# Design review: a minibinder against a Bacillales helix-turn-helix protein

The target was a helix-turn-helix domain-containing protein from Bacillales.

Target sequence: MTVEVATNELEDIITKAVQKAIQAAHHEFIDSGWLSLKEGAKYAGVSYNTLMKYRTLGLQVCEIDGVKRISRKEIDRFFQEHSF

Starting binder sequence: SKEEKAEAVREVFKGLLELLDEAEKKYLRKVRNNAEGSARVKEIFSNARKLLKAGEDAIVAEILQ

Predicted complex (target, then binder):
């Protein structure tokens, strides 16, 4: 395999990987309705501390490199599952 | 807030950029004995960084609109 062929294959792999990462980020931050934890507490109608307590009861929070997010969908799911 | 969400996006892309930098170092080592190969690896990763930055900026702009 020549250096030219190997580097053309590398270019294709790297470009596709970057495009896929951008698409995944777009889905994560645009298509999902993600909120900060402060925004999530306001949406849920509870204090920040109460929202944090709900994490011990199964409320799912996304954390990437120390940054925490929660979707509206997850808040709705959590309240629905704890409804009587 | 929109600003906090945009900052979260920028942190994710900072991590992706660090991964690209490490990958570039590994490939430059593999082709270090070939000047043409080294130049092409640098060009490939330069273009990848431009694409990544454009994607980051587009997502942040969409968040802040």
């Amino acid at each position: 395999m020549t250096v030219e062929v190997a580097t053309n294959e590398l270019e294709d792999i790297i470009t596709k990987a970057v495009q896929k990462a951008i698409q995944a980020a777009h889905h994560e931050f645009i298509d999902s309705g993600w909120l900060s934890l402060k925004e999530g507490a306001k949406y849920a109608g509870v204090s920040y501390n109460t929202l944090m307590k709900y994490r011990t009861l199964g409320l799912q929070v996304c954390e990437i490199d120390g940054v925490k997010r929660i979707s509206r969908k997850e808040i709705d799911r959590f309240f629905q599952e704890h409804s009587f | 807030s929109k600003e906090e969400k945009a900052e979260a996006v920028r942190e994710v892309f900072k991590g992706l950029l660090e991964l690209l930098d490490e990958a570039e170092k590994k490939y430059l080592r593999k082709v270090r004995n070939n000047a043409e190969g080294s130049a092409r690896v640098k060009e490939i990763f330069s273009n990848a960084r431009k694409l990544l930055k454009a994607g980051e900026d587009a997502i942040v702009a969409e968040i802040l609109q």

Every structure and outcome described here was computed, by predicting each complex and assessing its interface, and none was measured.

## 1. V9A + L17F

The first candidate, V9A + L17F, improved predicted binding over the starting design and became the parent, the design on which further replacements were made. Both positions lay in the binder's first helix. The smaller A9 still rested against target F29, as valine had, while position 17 made no lasting target contact as either leucine or phenylalanine.

Elsewhere, binder I63 moved from target I30 to F29, binder F13 lost target I22, and binder N34 lost target V3. Alanine may have let the two helices close more comfortably around F29, though this pair alone could not assign the credit.

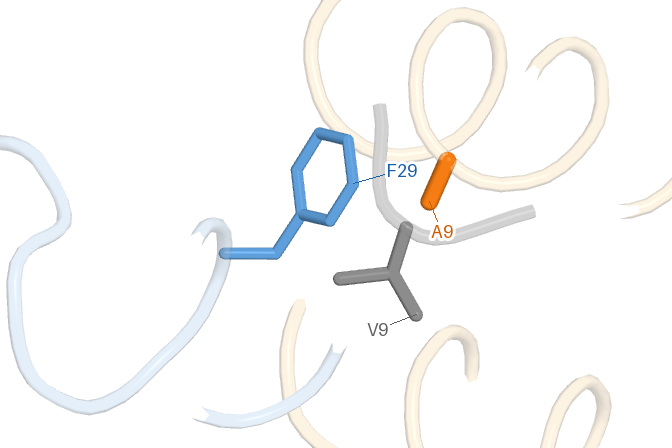
V9A beside target F29, with the old side chain in gray, the new one in orange and the target residue in blue. Throughout, dashed lines are the polar contacts of just the one model drawn; the text goes by what most predictions agree on, which may be fewer bonds.

## 2. E62R

E62R, near the end of the second helix, gave a poorer predicted binder than the parent. Glutamate and arginine both lay against target I30, so no lost contact accounted for the decline. The reversed charge or longer side chain may have been less suitable beside target H26.

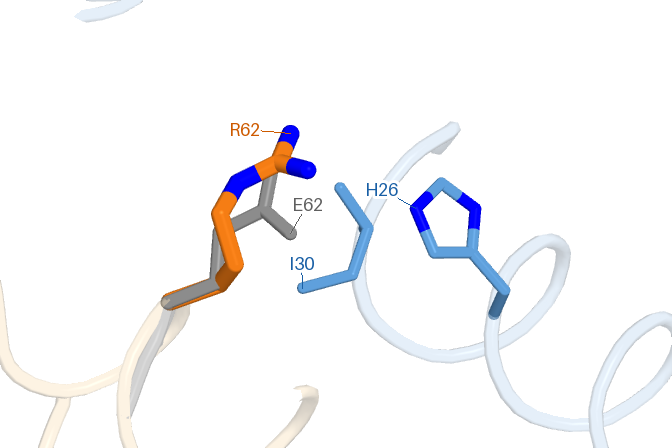
E62R with target H26 and I30, the old binder superimposed on the new pose.

## 3. R32K

Predicted binding was reduced by R32K, in the loop between the binder's helices. Neither side chain held a persistent contact with the target, and the positive charge was conserved. The contacts left this result unexplained.

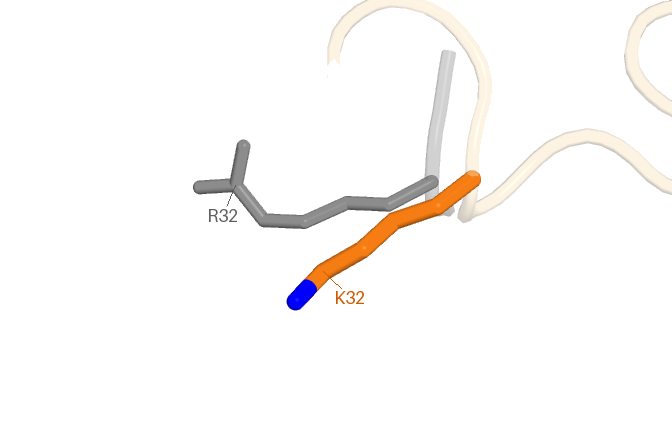
R32K, with no target residue near enough to be shown.

## 4. Y27F + R40L

With Y27F + R40L, the modelled interaction got weaker. In the first helix, F27 retained the tyrosine's contact with target L10. In the second, R40 had lain against target T7, hydrogen-bonded to N8 and formed a salt bridge with E11, whereas leucine kept only the T7 contact.

Leucine has neither the charge nor the hydrogen-bond donors to serve that polar patch. This made R40L the likelier cause, although neither replacement was tested alone.

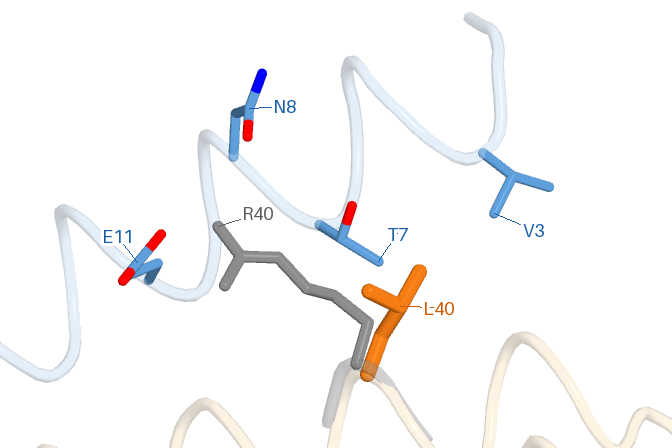
R40L among target V3, T7, N8 and E11.

## 5. L16A + E62F

The L16A + E62F candidate was far less likely to bind, by the model, and could not be placed reliably on the target. In the parent, L16 in the first helix had met target A21, and E62 in the second had met target I30.

Alanine may have been too short to reach the small A21, while phenylalanine put a rigid, nonpolar ring where a flexible acid had been. Either or both could have been responsible.

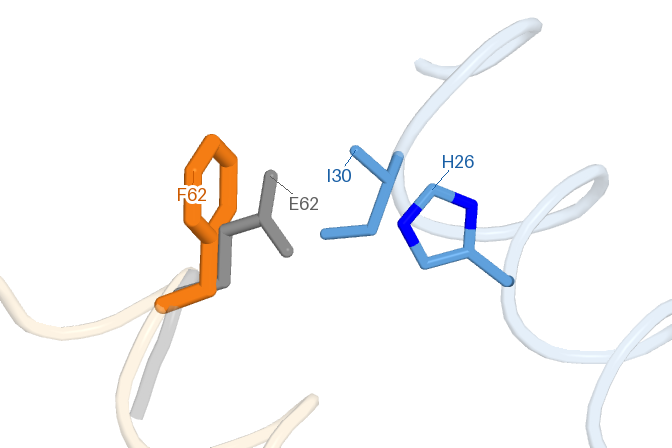
E62F near target H26 and I30, with the variant overlaid on the parent's pose.

## 6. A35P

A35P left predicted binding essentially unchanged and was not carried forward. Position 35 began the second helix and had no stable target contact before or after. Proline is often tolerated in a helix's first turn, where its missing backbone hydrogen-bond donor matters little, which may explain the neutral result.

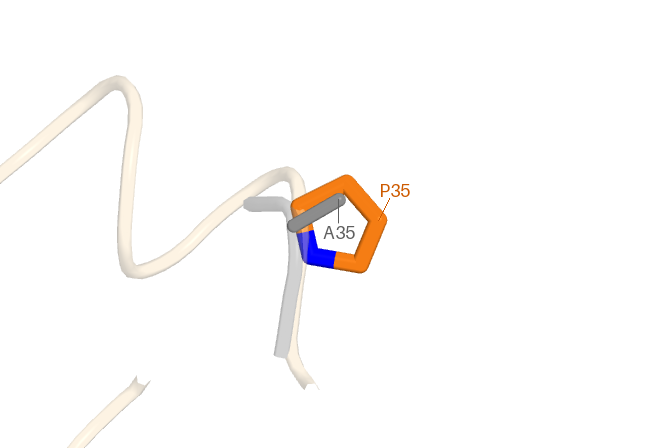
A35P, with no target residue within drawing distance.

## 7. R32K + A39K

R32K + A39K was expected to be a weaker binder than the parent. Neither loop position 32 nor second-helix position 39 engaged the target consistently, with the old residues or the new, so the contacts offered no explanation. Since R32K had already been unfavorable alone, the decline could not be pinned on A39K.

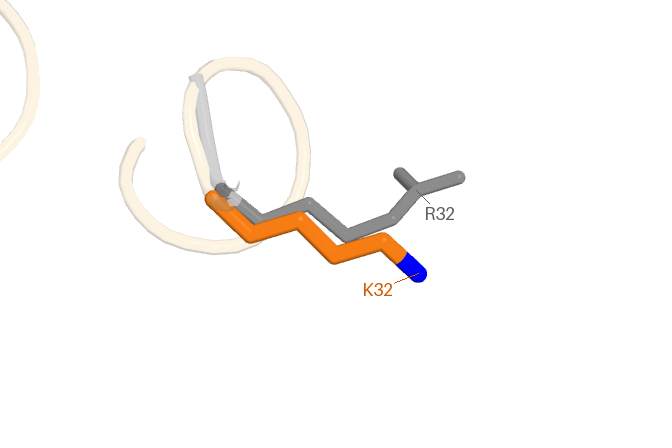
The R32K replacement of this pair, with no target residue close enough to appear.

## 8. A8W + L20W

Two tryptophans in the first helix, A8W + L20W, reduced predicted binding. W8 stayed against target F29, as alanine had. W20 preserved the leucine's contact with target V18 and also reached target A17.

Touching more of the target therefore did not ensure a better fit. One or both bulky rings may have been awkward to accommodate between closely packed helices, but their effects were not separated.

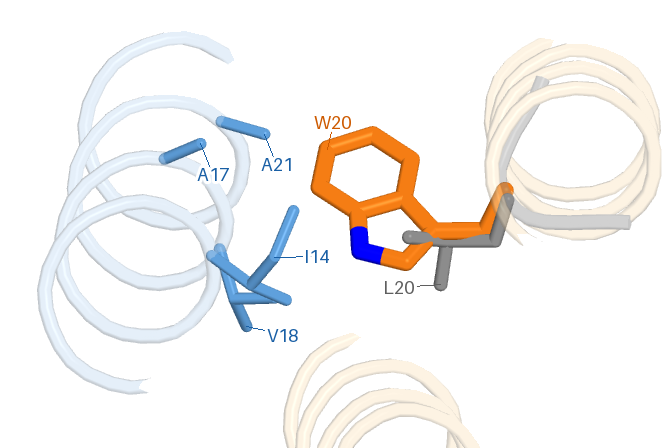
L20W alongside target I14, A17, V18 and A21.

## 9. I44N + L52Y

I44N + L52Y, both in the second helix, made a much poorer predicted binder, for which the model found no dependable bound arrangement. Binder I44 had sat against target T7, L10 and E11, and binder L52 against target V18.

Asparagine brought a polar amide to a site that had held a hydrocarbon side chain, and tyrosine needed more room than leucine. Either could plausibly have disrupted the packing along the target helix.

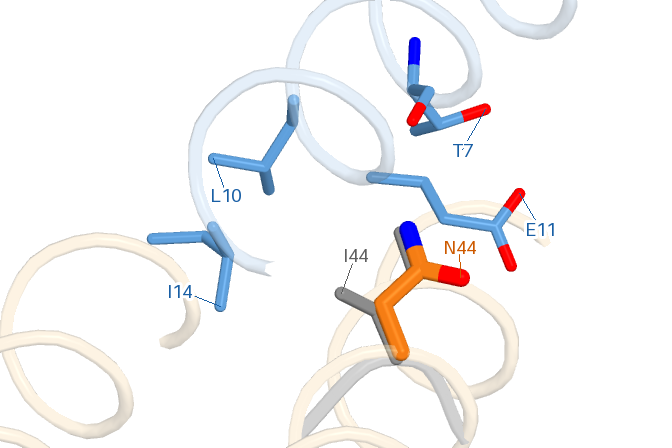
I44N with target T7, L10, E11 and I14, the variant placed on the parent's pose.

## 10. F13V

The single replacement F13V made the modelled interaction much weaker. From the first helix, phenylalanine had reached target A25, while valine kept no regular contact with the target.

An alanine on a target helix leaves space that a large partner can fill, and valine was probably too short to do so. The ring may also have supported the binder's own packing. Here the large loss could be assigned to one position.

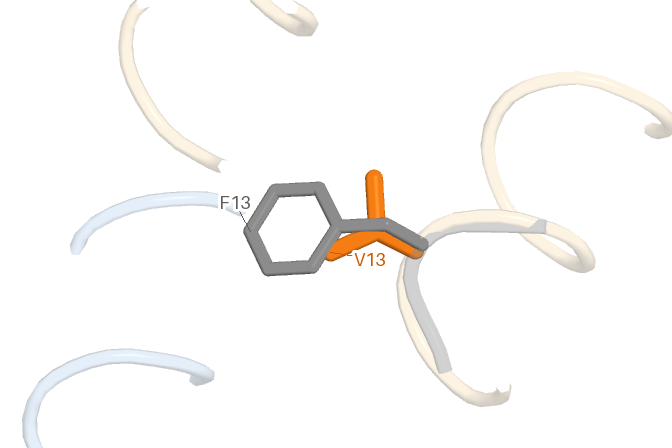
F13V, with the old binder aligned to the new pose and no target residue near enough to draw.

## 11. Y27E + G55Y

Predicted binding was sharply reduced by Y27E + G55Y, and the candidate's placement on the target was uncertain. In the parent, first-helix Y27 had contacted target L10, and second-helix G55 had only grazed target I22.

Glutamate would have set a charge beside a nonpolar leucine, and tyrosine may have crowded I22 where glycine had left room. Both were plausible causes, and the pair did not distinguish them.

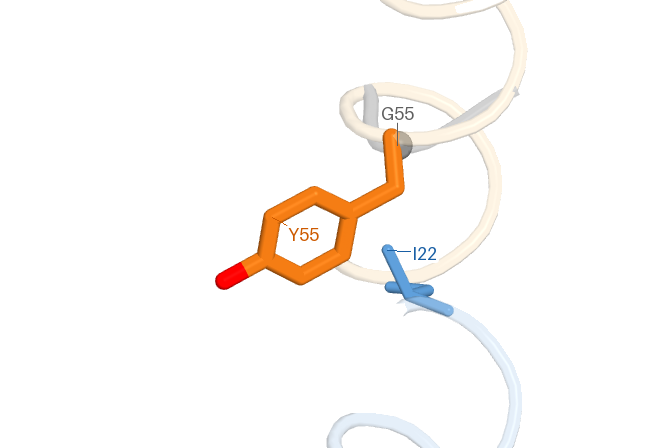
G55Y beside target I22, with the variant superimposed on the parent's pose.

## 12. A9V

A9V, which restored the starting residue, yielded a poorer predicted binder. Position 9 touched target F29 either way, but binder I63 shifted from F29 back to target I30, and binder I44 lost target L10.

Because F17 remained, this candidate isolated a preference for alanine over valine at position 9. The return of I63 to its earlier partner supported the inference that a smaller side chain gave it access to F29. Alanine's greater helix propensity may also have helped.

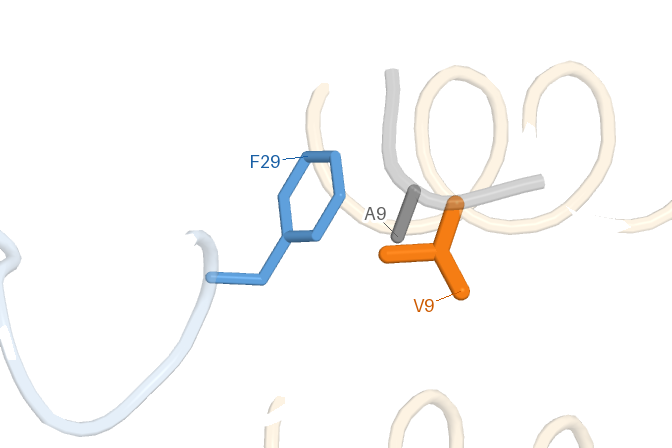
A9V next to target F29.

## 13. Y27A

Y27A was expected to be a stronger binder and became the parent, retaining V9A + L17F. Tyrosine had lain against target L10, which alanine only brushed. Binder I44 also lost its L10 contact, while N34 in the binder's loop regained target V3.

Removing the ring may have let the loop end of the binder settle nearer the start of the target helix. Close packing on L10 appeared dispensable in this setting.

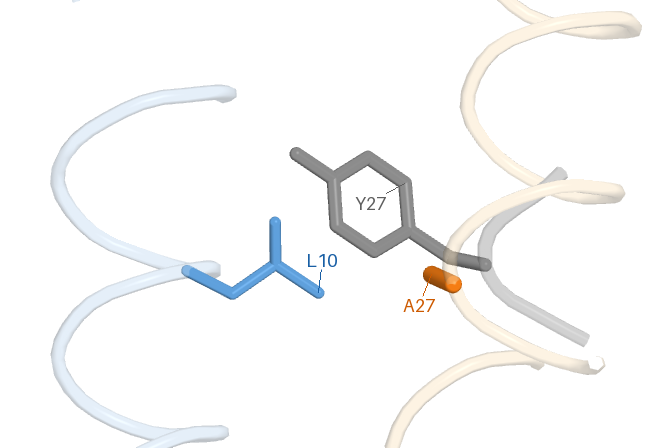
Y27A next to target L10.

## 14. I59N

The I59N candidate was less likely to bind, by the model, than its new parent. In the second helix, I59 had spanned target A25, H26 and I30; asparagine kept H26 and I30 but lost A25. Binder K5 also lost its hydrogen bond to the backbone of target F29, although binder I63 gained a contact with I30.

A branched nonpolar side chain probably suited this largely hydrophobic patch better than an amide, which is costly to bury without hydrogen-bond partners.

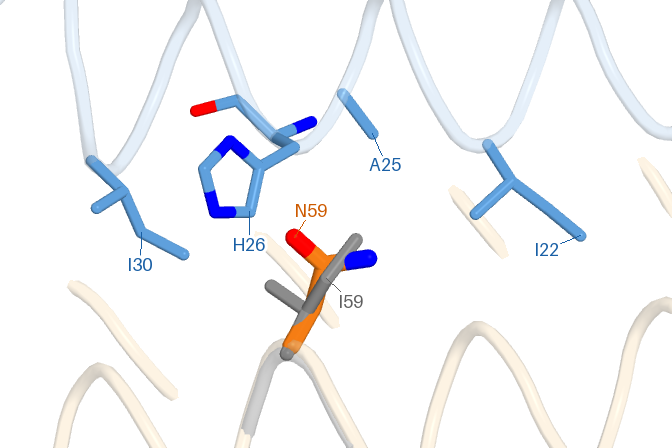
I59N with target I22, A25, H26 and I30, the old binder overlaid on the new pose.

## 15. V31M + N34S

The modelled interaction got stronger with V31M + N34S, and both replacements passed into the parent. At the end of the first helix, V31 had made only glancing contact with target V3, whereas methionine lay against both V3 and T7. In the loop, the shorter S34 just skimmed V3, where asparagine had packed against it.

Methionine's long, flexible side chain seemed to take over V3 and extend the nonpolar coverage to T7. Serine may have made room for it, but neither contribution was isolated.

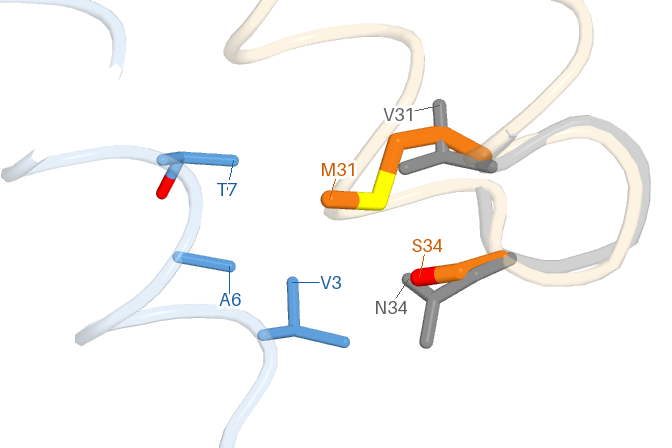
V31M + N34S with target V3, A6 and T7, the old binder aligned to the new pose.

## 16. K2H

With K2H, predicted binding was about the same, and the parent was retained. Neither lysine nor histidine at the start of the first helix formed a sustained target contact, consistent with a position that contributed little to the interface.

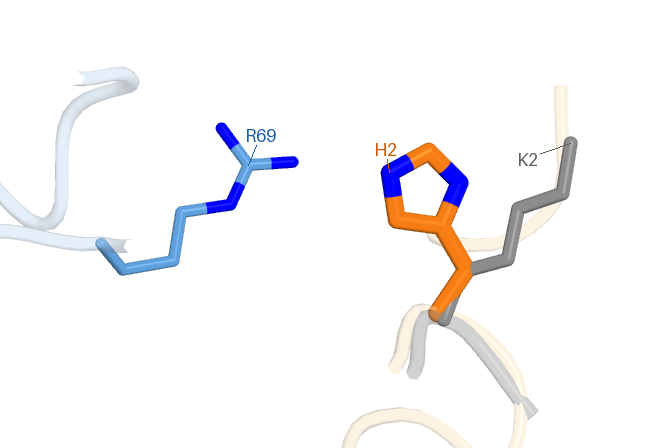
K2H with target R69.

## 17. S1D + I44G

S1D + I44G was expected to be a far weaker binder, and no trustworthy complex emerged. S1, at the binder's amino terminus, had made no lasting target contact, whereas I44 had rested on target T7 and E11.

Glycine removed that side chain and probably destabilized the second helix, making I44G the more plausible cause. However, both candidates that changed I44 carried a second replacement, so its importance remained an inference.

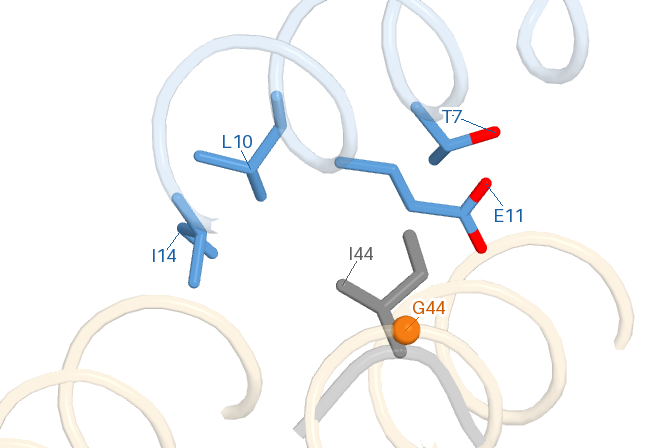
I44G with target T7, L10, E11 and I14.

## The final design and what the target favored

The best design was candidate 15, which carried V9A + L17F + Y27A + V31M + N34S. It was a far better predicted binder than the starting design, and its interface was modelled with confidence.

Final binder sequence: SKEEKAEAAREVFKGLFELLDEAEKKALRKMRNSAEGSARVKEIFSNARKLLKAGEDAIVAEILQ

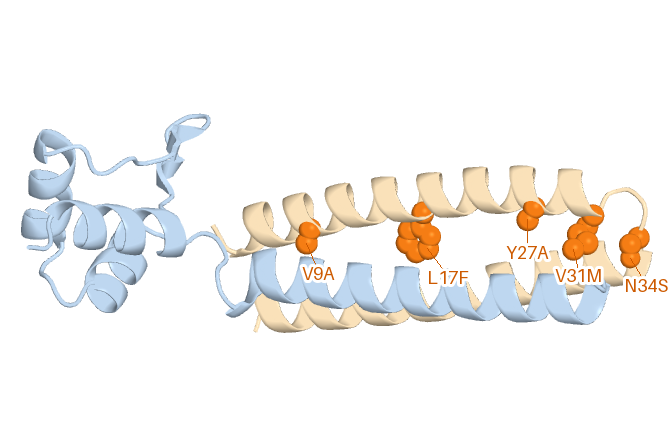
The whole final complex, with the target in pale blue, the binder in pale orange and the side chains that differ from the start as orange spheres.

The predictions favored two binder helices presenting a mostly nonpolar face to the target helix from V3 to I30. At one end, binder K5, A8, A9, V12 and I63 surrounded target F29, with alanine preferred to valine at position 9. Target A25 was best served by a large ring at binder position 13 and a branched hydrophobic residue at 59, each supported by a single replacement. Along the middle, binder L16 met target A21, binder L20, L51 and L52 covered target V18, and binder F45 met target I14, though none was tested alone.

At the other end, the model favored a small residue at binder position 27, and M31 paired with S34 near target V3 and T7. Binder I44 supplied nonpolar packing on target T7 and E11. Polar contacts flanked the hydrophobic stretch: binder R40 bonded to target N8 and E11, binder E62 to target H26, and binder K5 to the backbone of target F29.

The predictions argued against shrinking binder F13, making I59 polar, reversing the charge of E62 and, for unclear reasons, exchanging R32 for lysine. Paired replacements gave less specific warnings against losing L16, R40 or I44, and against large aromatic residues at binder positions 8, 20, 52, 55 and 62. Overall, the model favored nonpolar side chains sized to the available space, with the flanking polar contacts intact.